# Editing an antibody Fv against a DksA/TraR zinc finger protein

The target was a zinc finger DksA/TraR C4-type domain-containing protein from Actinomycetota, possibly a single domain of it.

Target sequence: MSDDVREVLLAKQREIASRAADMTAAPDSTGGISFGKRVGDGTSIAVERLTQVAAHQQLLQQAEEIERALVKLDEGTYGVCDACGADIPEGRLEIHPWAILCVPCASDD

Starting Fv, numbered sequentially along each chain: VH: EVKLEESGGGLVQPGGSMKLSCVASRFTFSEYPMNWVRQSPEKGLEWVAQILSKQRGGATHYAESVKGRFTISRDDSKSSVYLQMNNLRAEDTGIYYCTGGPSLNWGQGTLVTVSA VL: DIVMTQAAPSVPVTPGESVSISCRSSKSLFIYNGKYLLYWFLQRPGQSPQLLIYRASKRDSGVPDRFSGSGSGTAFTLRISRVEAEDVGVYYCMQSYSARKTFGAGTKLELK

The two are predicted to dock like this:
């Protein structure tokens, strides 16, 4: 009955975990020692790291939401807003099967 | 403003049956789960039962202490939720509230007394 | 079932003082993004419970800003600053993480 939704959620969970792991993997970008780092490189690296931290945190938040959606599926409350108890619109669930809040409650954040 | 009004409480003997009603107004009742919560001096506030919207399959959940004896149901055309209570025991005595809606609203409650 | 514990059955307070009421859950109430399905209700004498705080930290509409909620995981606190006579009553925490909701035993606020 909910097997299709569960499979979608599990597949998305694996995708998010893989992407998160790729972002935290330490790349072995060179076999040698970088000597004389450029000033522009240092600034560019700092900006790039802040962007990566924000992106990684967004993936972790999405993983949390998927995990909650799976719990609700097991409990029989999937599709009910965690904040206000209203139904989550079917259209929202079609686009974001992991949604745990209705649109108004999600916007409150 | 959202309004919830319970009715149907009263005095009943152990082993008896009783049906509570709750009428809701001023929100889209059919889109919300509804709950019954009871209150007694000995146990405080105790959640009793929940029914989800028809769109969510009308799934029901019960506290272990009432499972098999109580049945929650709803009639969206009357904006009403019901609690059928069978095989009542003294420990079922309390004020029964219906709760739900957009602000987790509570009715005034209806008193159920189970006494020989 | 998730057990909700309010260790203090009552808390005496002098008007104008601040108090904190504690609630602990037997399981984390975390859902995502720092949000927890923990609620605080006040039941004044002779009245039905009324919502004060939802999702651990958000005040319901019309609730004075001297009420605030905090906490995470399994430990939560309701803080009432500058307590007034109208704050007398019993405070309950409730979890809605599970469909099988549970309440704490309540903490009675007493003015003295």
């Amino acid at each position: 009955m909910s097997d299709d939704v569960r499979e979608v959620l599990l597949a998305k969970q694996r995708e998010i975990a893989s992407r998160a792991a790729d972002m935290t993997a330490a790349p072995d970008s060179t076999g040698g020692i970088s000597f004389g780092k450029r000033v522009g490189d240092g600034t560019s690296i700092a900006v790039e790291r802040l962007t990566q931290v924000a992106a990684h945190q967004q993936l972790l938040q999405q993983a949390e939401e998927i995990e909650r959606a799976l719990v609700k599926l097991d409990e029989g409350t999937y599709g009910v807003c965690d904040a206000c108890g209203a139904d989550i619109p079917e259209g929202r669930l079609e686009i974001h099967p992991w949604a745990i809040l209705c649109v108004p409650c999600a916007s409150d954040d | 403003e959202v309004k919830l009004e319970e009715s149907g409480g009263g005095l009943v003997q152990p082993g008896g049956s009783m049906k509570l009603s709750c009428v809701a107004s001023r929100f889209t009742f059919s889109e919300y789960p509804m709950n019954w919560v009871r209150q007694s001096p000995e146990k405080g506030l105790e959640w009793v039962a929940q029914i989800l919207s028809k769109q969510r399959g009308g799934a029901t959940h019960y506290a272990e202490s009432v499972k098999g004896r109580f049945t929650i149901s709803r009639d969206d055309s009357k904006s009403s939720v019901y609690l059928q209570m069978n095989n009542l025991r003294a420990e079922d005595t309390g004020i029964y509230y219906c709760t739900g809606g957009p602000s987790l609203n509570w009715g005034q409650g209806t008193l159920v007394t189970v006494s020989a | 079932d998730i057990v909700m514990t309010q260790a203090a059955p009552s808390v005496p307070v002098t008007p104008g003082e601040s108090v904190s009421i504690s609630c602990r859950s037997s399981k984390s109430l975390f859902i995502y993004n720092g949000k927890y399905l923990l609620y605080w209700f006040l039941q004044r004498p002779g009245q039905s419970p009324q919502l004060l705080i939802y999702r651990a930290s958000k005040r319901d509409s019309g609730v004075p800003d001297r009420f605030s909620g905090s906490g995470s995981g399994t430990a939560f606190t309701l803080r009432i600053s500058r307590v007034e006579a109208e704050d007398v009553g019993v405070y309950y925490c409730m979890q809605s993480y599970s469909a099988r909701k549970t309440f704490g035993a309540g903490t009675k606020l007493e003015l003295k």

Every structure and outcome here is a model's prediction, not an experimental measurement.

## Step 1: heavy-chain Q55A; light-chain F30N, D60H

The predicted effect of these edits was inconsequential, so the starting design stayed. Light-chain Asn30 hydrogen-bonded to the target's Glu64, where phenylalanine had packed, while light-chain Arg55 lost its salt bridge to target Asp109. Heavy-chain position 55 only grazed the target, and light-chain position 60 had no steady contact.

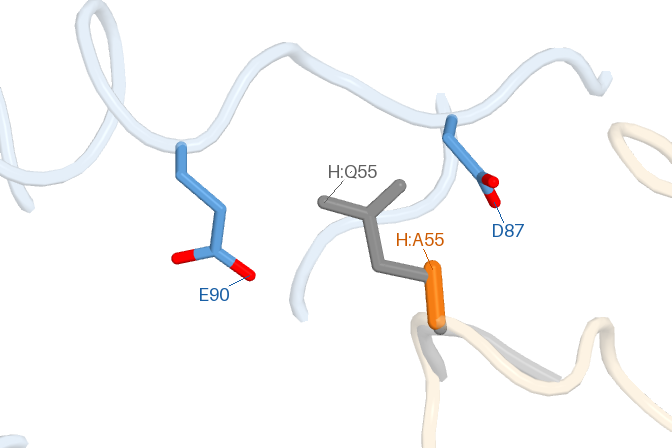
Heavy-chain Q55A near target Asp87 and Glu90, with the old side chain gray, the new one orange and target residues blue. These views use one predicted model apiece and draw its polar contacts as dashes; only those that persist from model to model count as bonds in the text.

## Step 2: light-chain F30W, Y32F, K35V

Between this variant and the starting design, the better predicted binder was the starting design. Light-chain Trp30 and Phe32 kept their predecessors' packing around the target's Glu64, and Phe32 also reached Gln61. Light-chain Val35 gave up the salt bridge to target Asp109, the clearest loss, though not a proven cause.

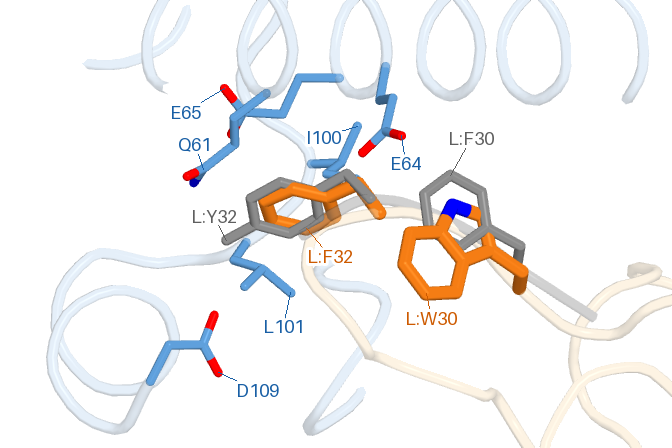
Light-chain Y32F and F30W with target Gln61, Glu64, Glu65, Ile100 and Leu101.

## Step 3: heavy-chain Q55A, P102K; light-chain K35I

With these edits, binding would probably be improved, and all three were carried forward. The contacts do not explain why. Heavy-chain Ala55 and Lys102 only brushed the target's Asp87 and Cys84, respectively. Light-chain Ile35 traded the salt bridge for glancing contact with target Leu101 and Asp109, so that bridge appeared dispensable.

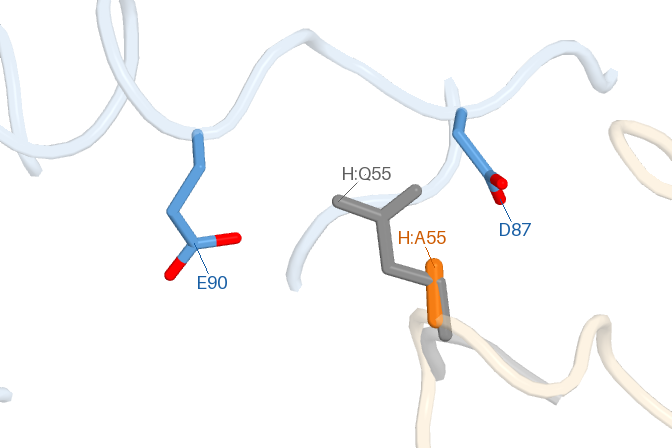
Heavy-chain Q55A near target Asp87 and Glu90.

## Step 4: light-chain L37S, Y39N, A99G

The computed verdict was strongly detrimental, and the edits were dropped. Light-chain Leu37 had packed against the target's Asp82, with Tyr39 just reaching Asp82 and Ala83; neither smaller, polar replacement held a contact. Light-chain Gly99 kept the backbone hydrogen bond to target Glu75, so lost cover over the Asp82 loop seemed the likelier problem.

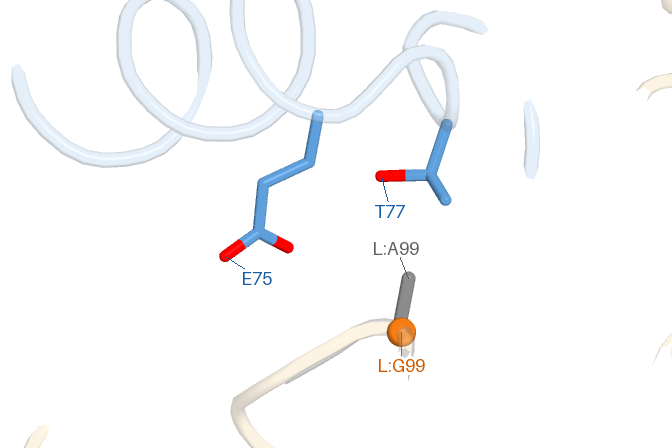
Light-chain A99G beside target Glu75 and Thr77.

## Step 5: heavy-chain Y32W; light-chain Y39F

Neither this variant nor the best design so far was predicted to bind better, so nothing was adopted. Heavy-chain Trp32 extended the packing on the target's Gly85 and Ala86 to Cys84, but neighboring Glu31 lost its backbone hydrogen bond to target Asp87. Light-chain Phe39 shed an already marginal contact.

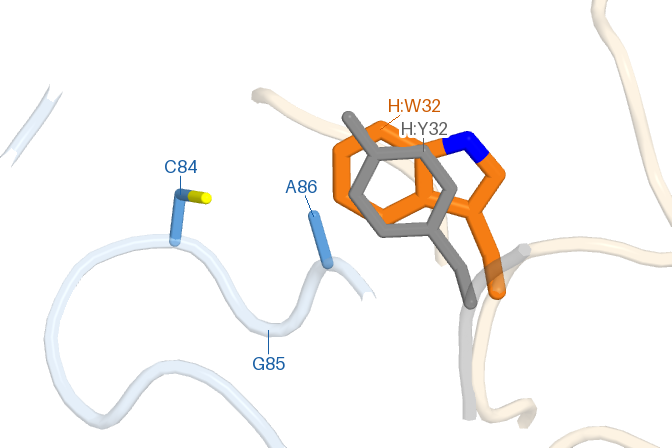
Heavy-chain Y32W against target Cys84, Gly85 and Ala86.

## Step 6: light-chain I35V, K58H, S98D

These edits would probably compromise binding severely, and were discarded. Light-chain Ser98 had hydrogen-bonded to the target's Glu75, whereas aspartate put a like charge beside it. Light-chain His58 lost the lysine's salt bridge to target Asp109, and Val35 no longer brushed Leu101. Both charge changes plausibly suited this acidic surface poorly.

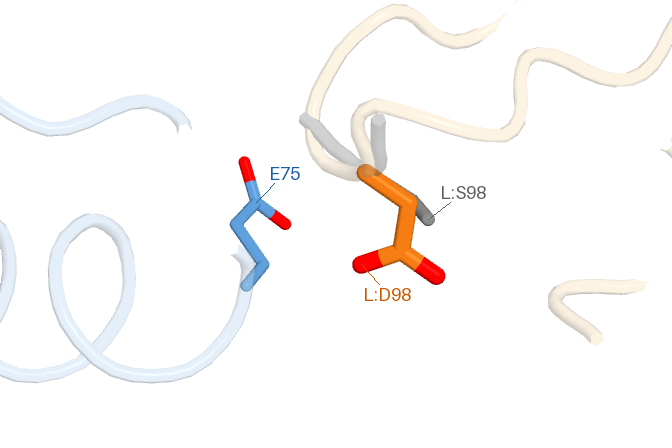
Light-chain S98D beside target Glu75.

## Step 7: light-chain I31Q, L37A, R55F

The prediction here was heavily unfavorable, and the edits were not kept. Light-chain Ile31 had packed on the target's Arg68, Asp82 and Ile100, and Leu37 on Asp82. Light-chain Arg55 had paired with target Asp108 and Asp109 and hydrogen-bonded to the Cys105 backbone. With all three replaced, the Fv could not be placed reliably, leaving no new contacts to interpret.

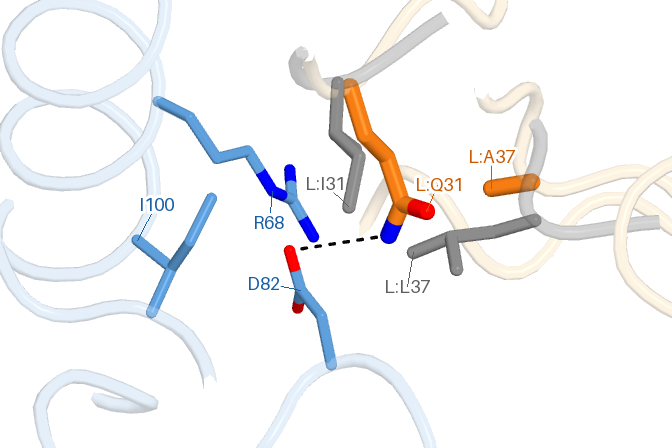
Light-chain I31Q and L37A with target Arg68, Asp82 and Ile100.

## Step 8: heavy-chain R56Y; light-chain N33D, S98Y

Of the two designs, the best so far remained the better predicted binder by a wide margin. Heavy-chain Tyr56 found new packing, including the target's Tyr78 and Leu93, but lost arginine's salt bridge to Glu90. Light-chain Asp33 brought negative charge near target Asp109, and Tyr98 packed on Glu75 instead of hydrogen-bonding to it. Added aromatic surface apparently could not offset poorer polar pairing.

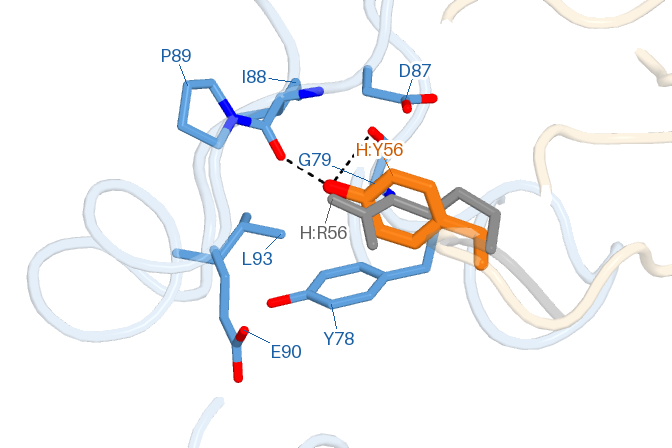
Heavy-chain R56Y among target Tyr78, Gly79, Asp87, Ile88, Glu90 and Leu93.

## Step 9: heavy-chain Y32G; light-chain Y97R

Binding would probably suffer with this pair, which was set aside. Heavy-chain Gly32 lost the ring that had lain on the target's Gly85 and Ala86. Light-chain Arg97 kept its backbone hydrogen bond to target Arg68 but exchanged packing for a like-charge approach, and neighboring Ser98 lost its bond to Glu75. Either edit could have been responsible.

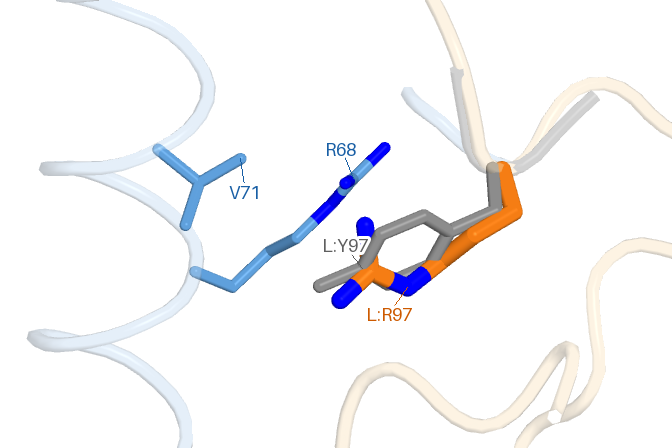
Light-chain Y97R near target Arg68 and Val71.

## Step 10: heavy-chain Q50L; light-chain Y32D, Y54W

The modelled effect was sharply detrimental, so the best design so far stood. Light-chain Tyr32 had spanned the target's Glu64, Glu65, Ile100 and Leu101; aspartate covered less and faced both glutamates, making repulsion a likely contributor. Light-chain Trp54 gained packing on target Ala83, while heavy-chain Leu50 lost a faint contact with Thr77.

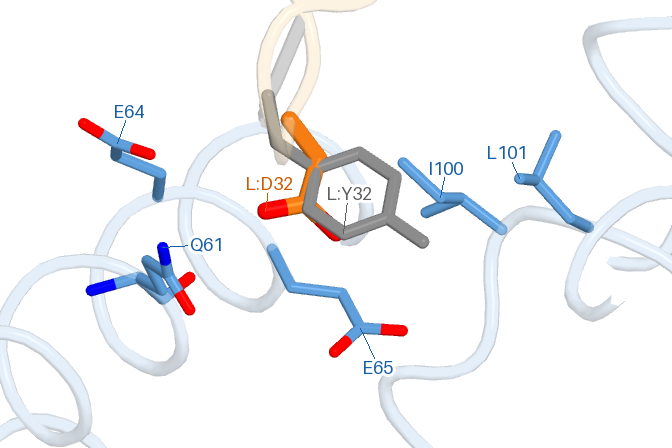
Light-chain Y32D with target Glu64, Glu65, Ile100 and Leu101.

## Step 11: heavy-chain G101Y; light-chain I31H, R55Y

Against this variant, the best design so far was predicted to bind far better, and it stayed. Light-chain His31 retained isoleucine's packing and added a hydrogen bond to the target's Asp82, though Leu37 lost its contact there. Light-chain Tyr55 packed on target Ala83 but forfeited the bonds to Cys105, Asp108 and Asp109, plausibly the larger cost. Heavy-chain Tyr101 found no steady partner.

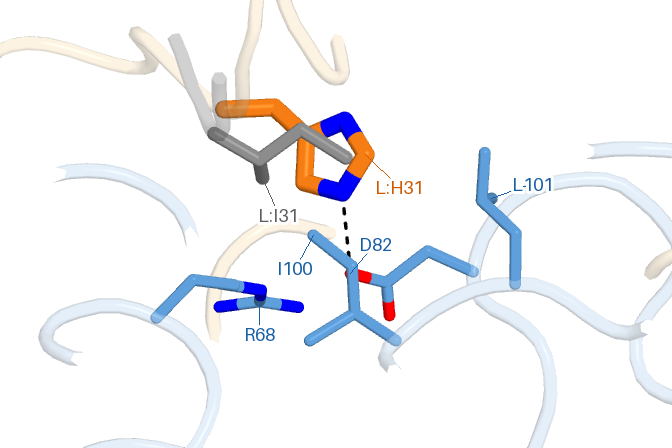
Light-chain I31H with target Arg68, Asp82, Ile100 and Leu101.

## Step 12: heavy-chain E31N, G101A; light-chain Y32L

These edits would probably leave binding about the same, and none was retained. Heavy-chain Asn31 preserved the bond to the target's Asp87, as suits a backbone-to-backbone contact, and Ala101 still only grazed Cys84. Light-chain Leu32 packed on just Glu65 and Ile100 of the target, suggesting that the aromatic ring was not essential.

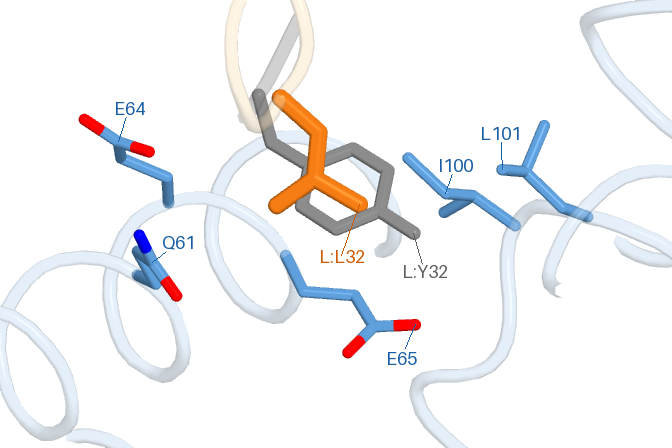
Light-chain Y32L with target Glu64, Glu65, Ile100 and Leu101.

## Step 13: heavy-chain K102I; light-chain Y32F, A99R

The computed verdict was detrimental, and the edits were dropped. Heavy-chain Ile102 gained packing on the target's Ala83 and Cys84, light-chain Phe32 reached Gln61, and light-chain Arg99 added a hydrogen bond to the Glu75 backbone. Heavy-chain His61 lost its own bond to that backbone, but the contacts otherwise explained little.

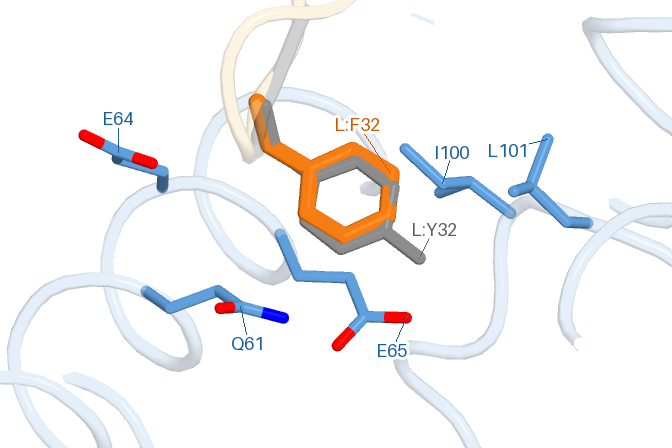
Light-chain Y32F with target Gln61, Glu64, Glu65, Ile100 and Leu101.

## Step 14: heavy-chain T28P; light-chain Y32S, N33R

Of the two designs, the variant was the better predicted binder, and it became the best design so far. Light-chain Ser32 replaced broad packing with a hydrogen bond to the target's Glu64. Light-chain Arg33 still packed on target Gln61 and, in place of asparagine's hydrogen bonds, reached the Ala106 backbone. A small donor and a long cation plausibly suited these acidic surroundings, although neither was tested alone. Heavy-chain position 28 had no steady contact before or after.

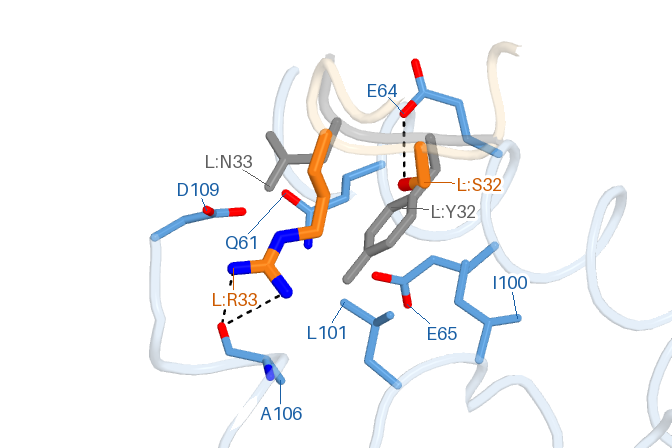
Light-chain Y32S and N33R with target Gln61, Glu64, Glu65, Ala106 and Asp109.

## Step 15: heavy-chain P33L, L104F

With this pair, binding would probably improve, and both edits were carried forward. Heavy-chain Pro33 had packed on the target's Gly85; leucine also covered Val80 and made a backbone-to-backbone hydrogen bond with Gly85. Proline lacks the amide hydrogen that such a bond may use. Heavy-chain Tyr32 and Arg56 gained contacts too. Heavy-chain position 104 made no steady contact, though an indirect contribution remained possible.

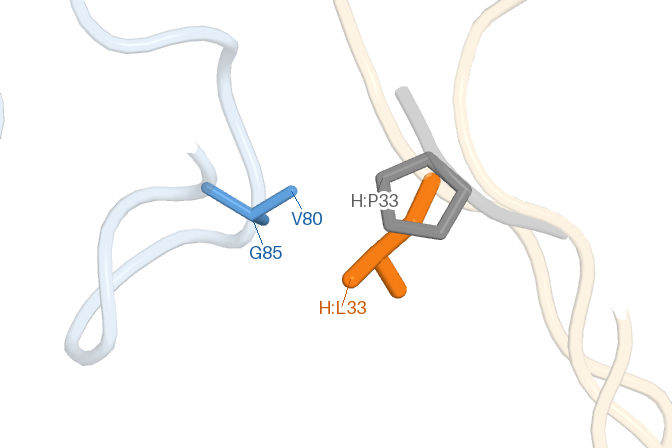
Heavy-chain P33L against target Val80 and Gly85.

## Step 16: heavy-chain G101K; light-chain S98P

The predicted effect was strongly detrimental, and neither edit was kept. Light-chain Pro98 exchanged the hydrogen bond to the target's Glu75 for packing on Thr77. Flanking Tyr97 and Ala99 lost their backbone bonds to target Arg68 and Glu75, suggesting that proline distorted the loop. Heavy-chain Lys101 merely brushed target Cys84, although Lys102 gained a backbone bond there.

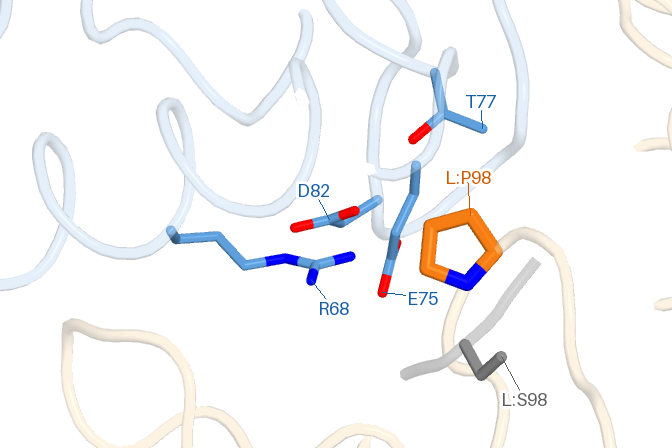
Light-chain S98P with target Arg68, Glu75, Thr77 and Asp82.

## Step 17: heavy-chain L33R; light-chain S96L, Y97D

The best design so far was predicted to bind better than this variant, and it stayed. Heavy-chain Arg33 kept the backbone bond to the target's Gly85 but lost the Val80 packing. Light-chain Asp97 formed a salt bridge with target Arg68 at the expense of tyrosine's packing and backbone bond, while Leu96 made only slight contact. The new charge pair apparently did not repay those losses.

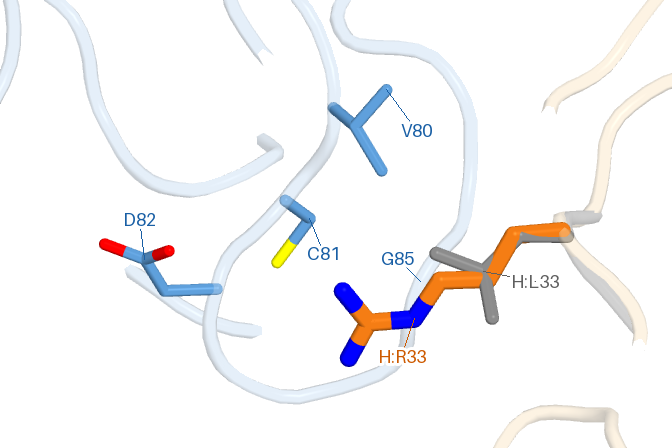
Heavy-chain L33R with target Val80, Cys81, Asp82 and Gly85.

## The final design

The best design overall came from step 15, carrying heavy-chain T28P, P33L, Q55A, P102K and L104F with light-chain Y32S, N33R and K35I. It was predicted to bind far better than the starting Fv, with a confidently modelled interface.

Final sequence: VH: EVKLEESGGGLVQPGGSMKLSCVASRFPFSEYLMNWVRQSPEKGLEWVAQILSKARGGATHYAESVKGRFTISRDDSKSSVYLQMNNLRAEDTGIYYCTGGKSFNWGQGTLVTVSA VL: DIVMTQAAPSVPVTPGESVSISCRSSKSLFISRGIYLLYWFLQRPGQSPQLLIYRASKRDSGVPDRFSGSGSGTAFTLRISRVEAEDVGVYYCMQSYSARKTFGAGTKLELK

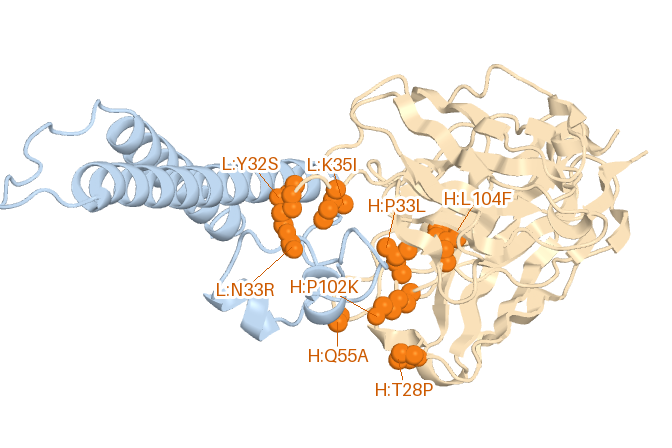
The final complex, with the target pale blue, the binder pale orange and side chains that differ from the start as orange spheres.

## What this target wants

Because edits always came in groups, these preferences are inferences. Along the target's Val80–Glu90 loop, the predictions favored an aromatic at heavy-chain 32, leucine at heavy-chain 33 for Val80 packing and a backbone bond to Gly85, and arginine at heavy-chain 56 for Glu90. Around target Asp82, they favored keeping aliphatic light-chain Ile31 and Leu37.

On the acidic patches, they favored hydrogen-bond donors and positive charge from the light chain: Ser32 for target Glu64, Ser98 for Glu75, Arg33 reaching the Ala106 backbone and Arg55 pairing with Asp108. At target Arg68, light-chain Tyr97 fared better than either charged replacement.

The predictions disfavored variants with aspartate at light-chain 32, 33 or 98, proline at light-chain 98, a large residue at heavy-chain 101, or an aromatic in place of light-chain Arg55 or heavy-chain Arg56.